# Side-chain choices in an antibody Fv against a bacterial RidA family protein

This site on a bacterial RidA family protein mixes nonpolar side chains with charged ones across helices, strands and loops. A binder has to cover nonpolar surface closely while leaving each polar group with either a partner or access to water. All structures and binding outcomes described here come from computation, and none has been measured.

Target sequence: MPRTTLRPKSLDFQPRPTYPYSPGTRGGGMIFTAGQVAWDETGEVTGIGDVAAQTRQTLKNVVAVLCEGGASVDDVIKCTVYLADIRDFKAMNAEFAKLFPTDPPARTTIQAKLAEPTMLVEIEAVAWVGS

Starting Fv: VH: QVQLVQSGAEVKKPGSSVKVSCKASGGIFSSYAIHWVRQAPGQGLEWMGGILSIFDKTDYNQRFKGRVTITADESTSTAYMELSSLRSEDTAVYYCARENGLLSPDRYLAYWGQGTLVTVSS VL: DIVMTQTPLSLSVTPGQPASISCRSSQSLLKEYVGDSLHWYLQKPGQSPQLLIYFASHRASGVPDRFSGSGSGTDFTLKISRVEAEDVGVYYCMQFLEYPLTFGQGTKLEIK

Predicted starting complex, target first:
Amino acid sequence: MPRTTLRPKSLDFQPRPTYPYSPGTRGGGMIFTAGQVAWDETGEVTGIGDVAAQTRQTLKNVVAVLCEGGASVDDVIKCTVYLADIRDFKAMNAEFAKLFPTDPPARTTIQAKLAEPTMLVEIEAVAWVGS
Amino acid sequence: QVQLVQSGAEVKKPGSSVKVSCKASGGIFSSYAIHWVRQAPGQGLEWMGGILSIFDKTDYNQRFKGRVTITADESTSTAYMELSSLRSEDTAVYYCARENGLLSPDRYLAYWGQGTLVTVSS
Amino acid sequence: DIVMTQTPLSLSVTPGQPASISCRSSQSLLKEYVGDSLHWYLQKPGQSPQLLIYFASHRASGVPDRFSGSGSGTDFTLKISRVEAEDVGVYYCMQFLEYPLTFGQGTKLEIK
């Protein structure tokens, strides 16, 4: 089954960079988001130094990709969370829990150096929308 | 049970402001968008704006930009719409409405408050 | 802004007879993977609007099956197979494809 690109308007930065990845893809009843960080619609990282604010923006970007592919948060089966500093776990987790108040998806949370020093959190999601 | 209960009718003078409240029950308040829609006497429905607290997102109809402010208080599960610089043309019933979907692409106004009559007269 | 145009604006129906209301949008309301973002509301006399049909054709909870919605893209229809006295009111279509959310002008249904 061929994959289709999911590029919500809020993540279609102008001028469009020629990086070799899509914000998300849909195929075979699955949606995969790219790792999202806390950039706004201009492509600038927001919430500098504020992991809670960055988690909110990052999750907003994840939801934008899911919605572009016809999925809701309830269709998410797996998330992976990358924290620049694992000591931010509680602050990240408080925001994450707002999207998944009951029966949350599977989740991996690890510490990792992210692509830019201003990026405090990166989140990717996998959703099932097949029959 | 989803229920939206609005504040009572108000009579206002031109040039003043009005703030209408909408207390929502049923579900997690911050996860559902609350919208404001008005209806002038004998007229149709007009969307004013909406708020989605979980992402700190507020959107306004440009016709009201600069005059309408939509806010929410998560601790009381209450949304507010404030309309300033009132004119006689702002006499209307003001409704709040909640989306049914929990952060999903399936968006529509599923639940409506009882309405609040605001009368603007000198 | 997406313009929503309803016809007719007024409709007088003998009880037991069918009724049909048209809604046309200035651009397609079909969203890939989601469906047509077109919804129907009934406002009974003295009441708030209430949801009848969402996504063009799905009946809301508690709505009798004599109400049906159809259409796609820019042209949509609400049908009542057998009008009853309780169906009196003003019917509105609304799009939720993009902001600002916009409604049709309304169709007032009366009983002859």

The prefixes H: and L: mark the binder's heavy and light chains, and residues without a prefix belong to the target. Numbering runs sequentially along each chain. Each step compares one variant with the current lead, the best design up to that point.

## Step 1: H:L103Y

H:L103Y, in CDR-H3, is predicted to bind more weakly than the starting design, which remains the current lead. Tyrosine replaces a branched aliphatic side chain with a larger ring bearing a hydroxyl. Neither design can be placed reliably on the target, so contacts cannot explain the difference.

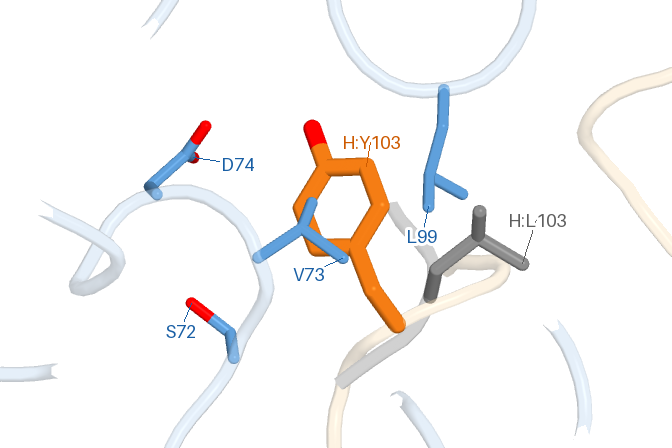
H:L103Y is shown with the old side chain in gray, the new one in orange, and target residues S72, V73, D74 and L99 in blue. Dashes in these pictures mark polar contacts in a single prediction; a bond that most other predictions lack is treated as absent in the text.

## Step 2: L:H58N

With L:H58N in CDR-L2, the Fv is expected to be a stronger binder, and the mutation is kept. The model now settles on a binding position, yet the small, neutral asparagine makes no persistent contact with the target. Any benefit is presumably indirect, perhaps through the shape of neighboring loops.

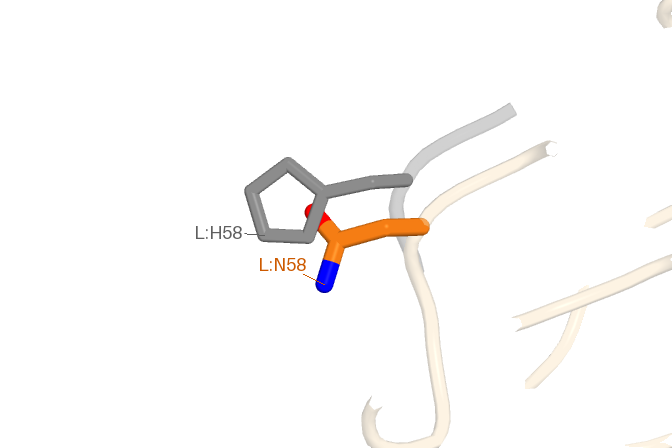
L:H58N is shown with no target residue near enough to draw.

## Step 3: L:E32G

The CDR-L1 mutation L:E32G gives a variant predicted to bind far more weakly, and it is dropped. The glutamate only grazes E68, a like charge, so that contact hardly accounts for the result. With glycine, the Fv no longer has a well-defined placement. One possibility is that the extra backbone freedom unsettles the loop.

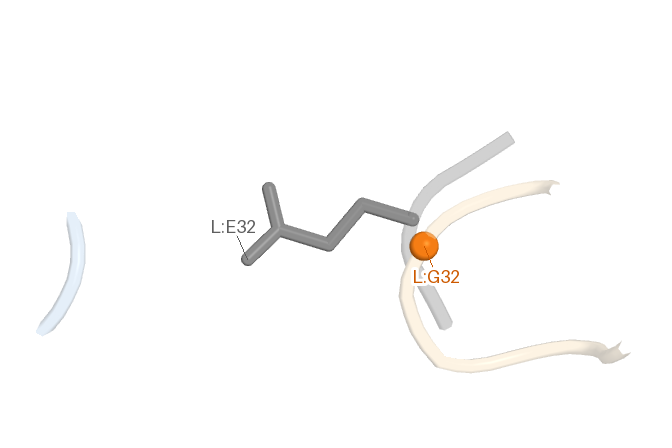
L:E32G appears without target residues, as none lies close enough.

## Step 4: H:S31H

H:S31H, in CDR-H1, is predicted to bind more tightly and becomes the current lead. Serine hydrogen-bonds to the backbone of K98. Histidine preserves that bond and also rests against L99 and P101, although H:F55 loses contact with L99. The likely advantage is that imidazole supplies both a polar partner and a flat packing surface.

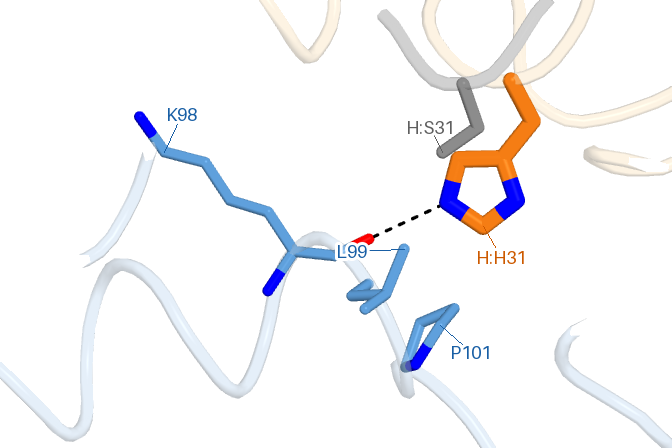
H:S31H is shown beside target residues K98, L99 and P101.

## Step 5: H:H31K

At the same position, H:H31K is expected to make a weaker binder, so histidine stays. Lysine gives up the backbone hydrogen bond and only skims K98, L99 and P101, while H:I28 loses its contact with P101. Taken together, the three residues suggest that this spot rewards a hydrogen bond combined with compact packing, which a long, flexible chain supplies poorly.

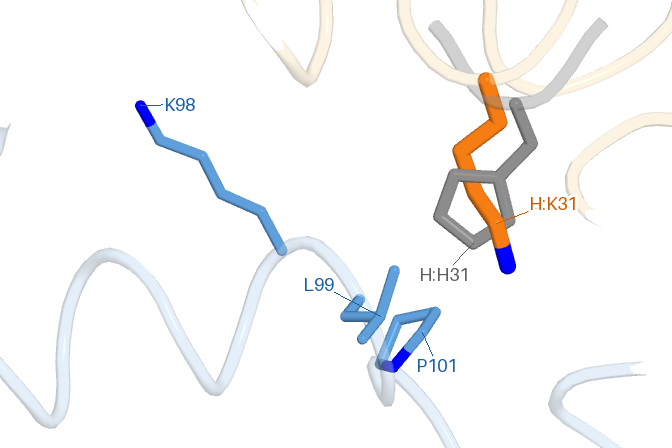
H:H31K is drawn with target residues K98, L99 and P101.

## Step 6: H:K57T

Tighter binding is predicted for H:K57T in CDR-H2, and it is carried forward. The original lysine lies against K60, bringing two positive side chains together. Threonine forms a hydrogen bond to K60 instead, plausibly replacing repulsion with a favorable polar interaction.

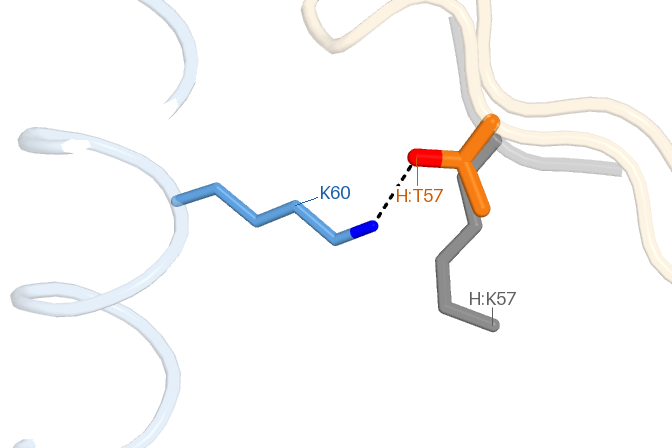
H:K57T is shown next to target residue K60.

## Step 7: H:P105L

H:P105L, in CDR-H3, is predicted to bind more weakly and is set aside. Proline sits against C67 and the loop residues G70, A71 and S72. Leucine keeps the loop contacts but loses C67. Elsewhere, contact between H:H31 and L99 and a salt bridge from L:E98 to K9 are gained, apparently without compensating. Proline's ring may help hold CDR-H3 in a suitable shape.

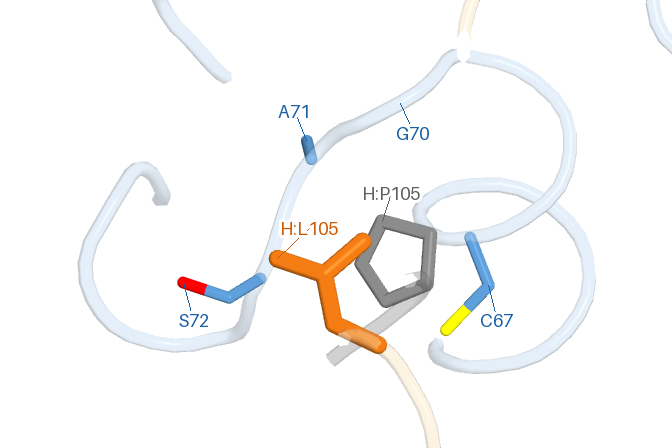
H:P105L is shown with target residues C67, G70, A71 and S72.

## Step 8: H:L102F

The CDR-H3 variant H:L102F is expected to be a stronger binder and takes over as the current lead. Leucine contacts V73, whereas phenylalanine reaches both V73 and L99, probably covering more nonpolar surface. Other gains may contribute: H:T57 packs against K60, H:L103 meets V63, and L:E98 forms a salt bridge with K9.

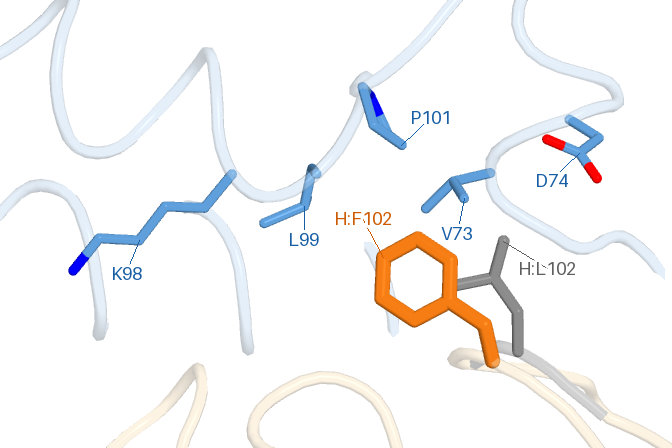
H:L102F is drawn among target residues V73, D74, K98, L99 and P101.

## Step 9: H:I54W

Far weaker binding is predicted for H:I54W in CDR-H2, so isoleucine is retained. Both side chains lie against K98 and L99. With tryptophan, however, H:F55 and H:L103 lose L99, and H:T57 loses its packing against K60. The bulky indole seems to keep its own contacts by displacing those around it.

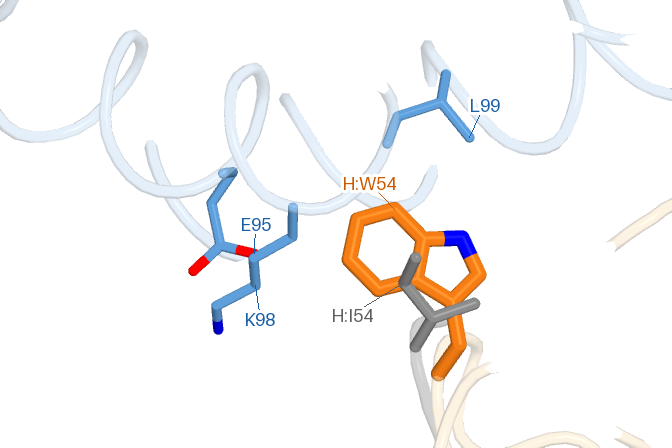
H:I54W is shown near target residues E95, K98 and L99.

## Step 10: H:D56S

H:D56S, also in CDR-H2, leaves predicted binding about the same, and the current lead keeps aspartate. A salt bridge with R56 gives way to a glancing contact. The bridge may offer little net benefit, as is common when charged groups are otherwise well solvated.

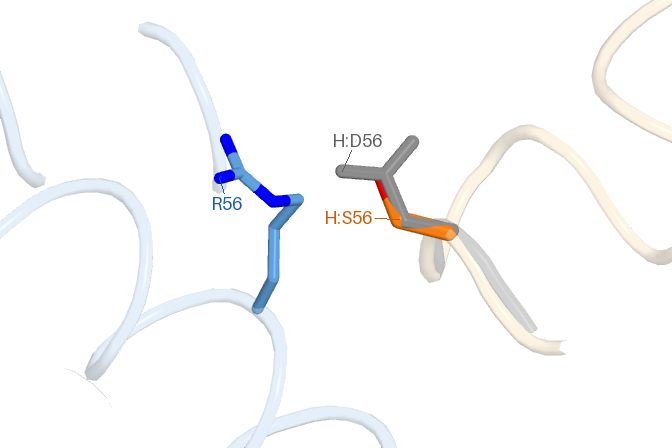
H:D56S is shown beside target residue R56.

## Step 11: H:L103F

H:L103F is expected to make a much weaker binder and is not kept. Leucine and phenylalanine both contact V63, V73 and L99, so the contacts alone do not explain the drop. Since tyrosine also fares worse at this CDR-H3 position, albeit in the starting design, the space may suit a branched aliphatic group better than a rigid ring.

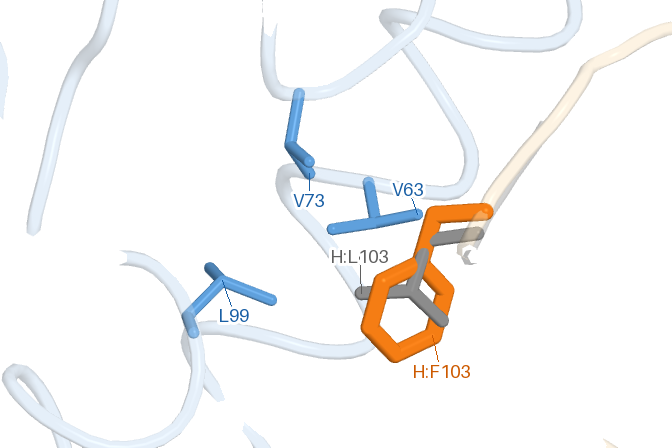
H:L103F is drawn with target residues V63, V73 and L99.

## Step 12: H:F55L

With H:F55L in CDR-H2, the Fv is predicted to bind far more weakly, and phenylalanine stays. Its ring spans the helical residues L59, K60, V63 and L99, of which leucine retains only K60. Being hydrophobic appears insufficient here without the breadth to reach the nonpolar partners.

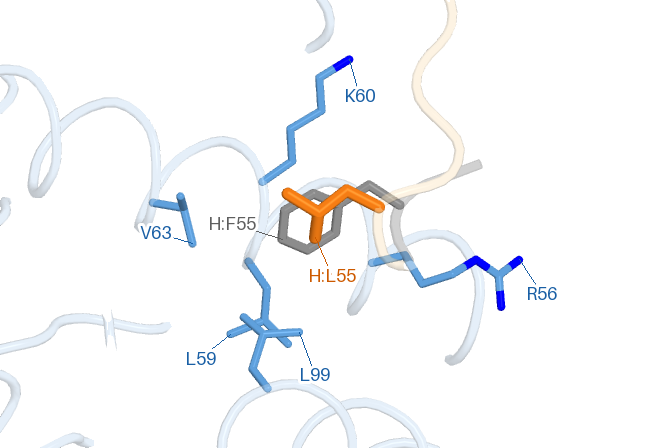
H:F55L is shown among target residues R56, L59, K60, V63 and L99.

## Step 13: L:K31S

The CDR-L1 variant L:K31S is expected to bind about as well as the current lead, which stays in place. Lysine brushes C67, and serine has no lasting target contact. L:Y33 gains contact with target residue L6, while H:D56 loses its salt bridge to R56. These shifts may offset each other or simply matter little.

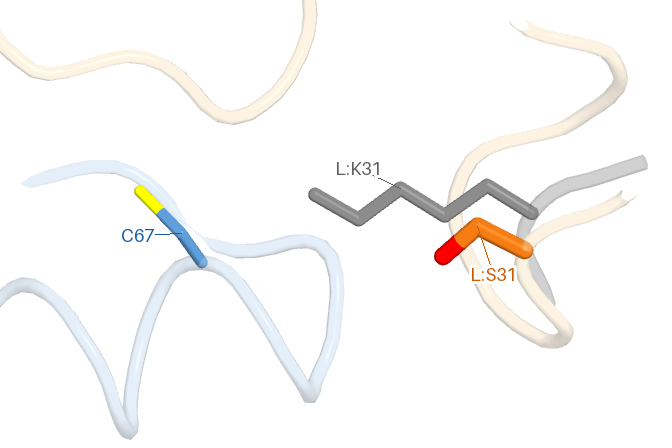
L:K31S is shown near target residue C67.

## Step 14: L:V34T

Predicted binding is essentially unchanged by L:V34T in CDR-L1, and the mutation is not adopted. Valine lightly touches C67 and G70, while the similarly sized, more polar threonine grazes only G70. H:L103 also loses contact with V73 and L99, and the contacts do not explain why this costs so little.

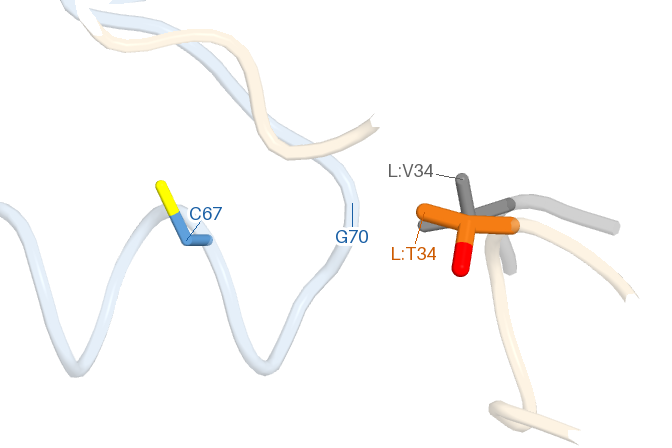
L:V34T is drawn with target residues C67 and G70.

## Step 15: H:I28T

H:I28T, in CDR-H1, is predicted to bind about equally well, so the current lead stands. Neither residue contacts the target consistently in this background, which may explain why a smaller, more polar side chain is tolerated.

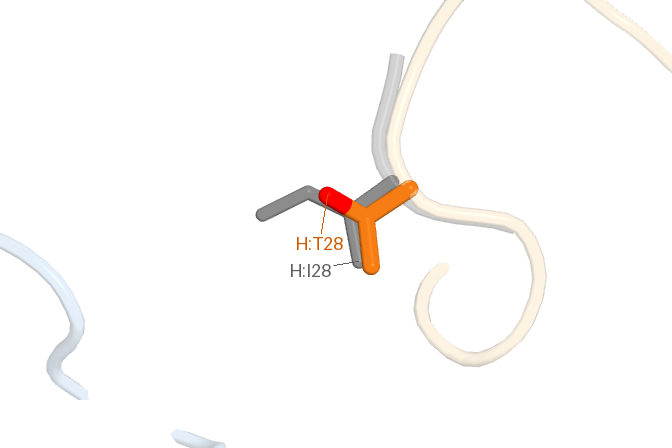
H:I28T is shown with no target residue close enough to include.

## Step 16: H:P105L

H:P105L, now tried with H:F102 present, is again expected to give a weaker binder, and proline remains. This time leucine keeps C67, G70 and A71 but loses S72. The H:D56 salt bridge to R56 also disappears, as does the packing of H:T57 against K60 and of H:L103 against V73. The lost contacts differ from those in step 7, suggesting that proline's shape or rigidity matters more than any single contact.

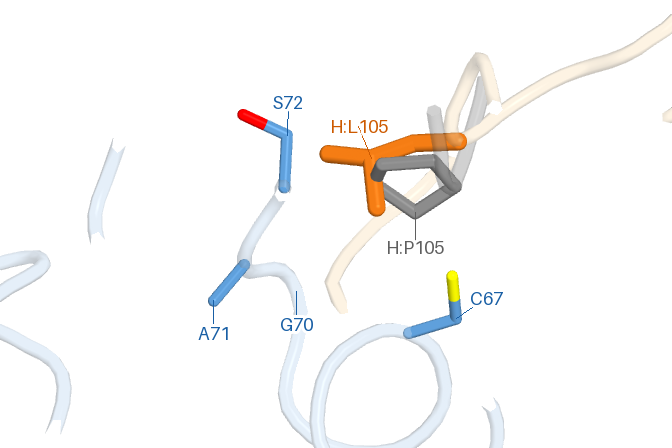
H:P105L is drawn beside target residues C67, G70, A71 and S72.

## The resulting design

The best design of the series is L:H58N + H:S31H + H:K57T + H:L102F. It is predicted to bind far more tightly than the start, and its interface is modelled with confidence.

Final Fv: VH: QVQLVQSGAEVKKPGSSVKVSCKASGGIFSHYAIHWVRQAPGQGLEWMGGILSIFDTTDYNQRFKGRVTITADESTSTAYMELSSLRSEDTAVYYCARENGFLSPDRYLAYWGQGTLVTVSS VL: DIVMTQTPLSLSVTPGQPASISCRSSQSLLKEYVGDSLHWYLQKPGQSPQLLIYFASNRASGVPDRFSGSGSGTDFTLKISRVEAEDVGVYYCMQFLEYPLTFGQGTKLEIK

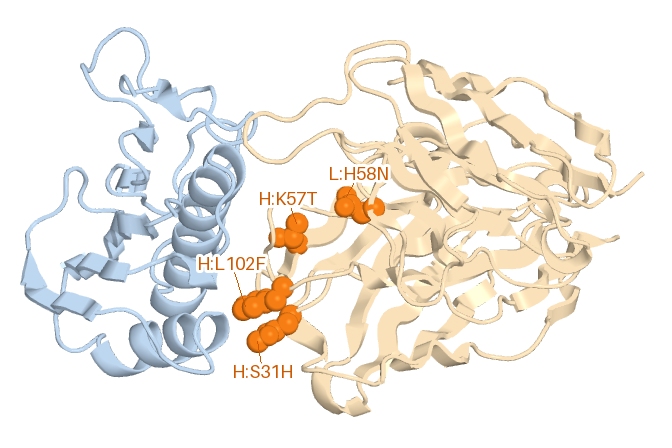
The whole final complex shows the target in pale blue, the binder in pale orange, and side chains that differ from the start as orange spheres.

## What this target wants from a binder

The predictions favor a closely fitted hydrophobic core from CDR-H2 and CDR-H3 over L59, V63, V73 and L99. They prefer aromatic rings at H:F55 and H:F102, branched aliphatic side chains at H:I54 and H:L103, and proline at H:P105 against C67 and the G70–S72 loop.

Around that core, they favor a hydrogen-bonding ring at H:H31 for the K98 backbone and a small, neutral partner for K60 at H:T57. In the final model, L:Y33 hydrogen-bonds to T4 and lies against R26 and G69, and L:E98 pairs with K9, though neither position is varied. The H:D56 salt bridge appears dispensable, whereas L:E32 and L:N58 are preferred despite little or no direct contact.

The predictions argue against tryptophan in place of H:I54, tyrosine or phenylalanine in place of H:L103, leucine in place of H:F55 or H:P105, lysine in place of H:H31 or H:T57, and glycine in place of L:E32. Above all, they favor matching shape position by position: the same leucine-to-phenylalanine mutation improves predicted binding at H:102 and sharply weakens it at H:103.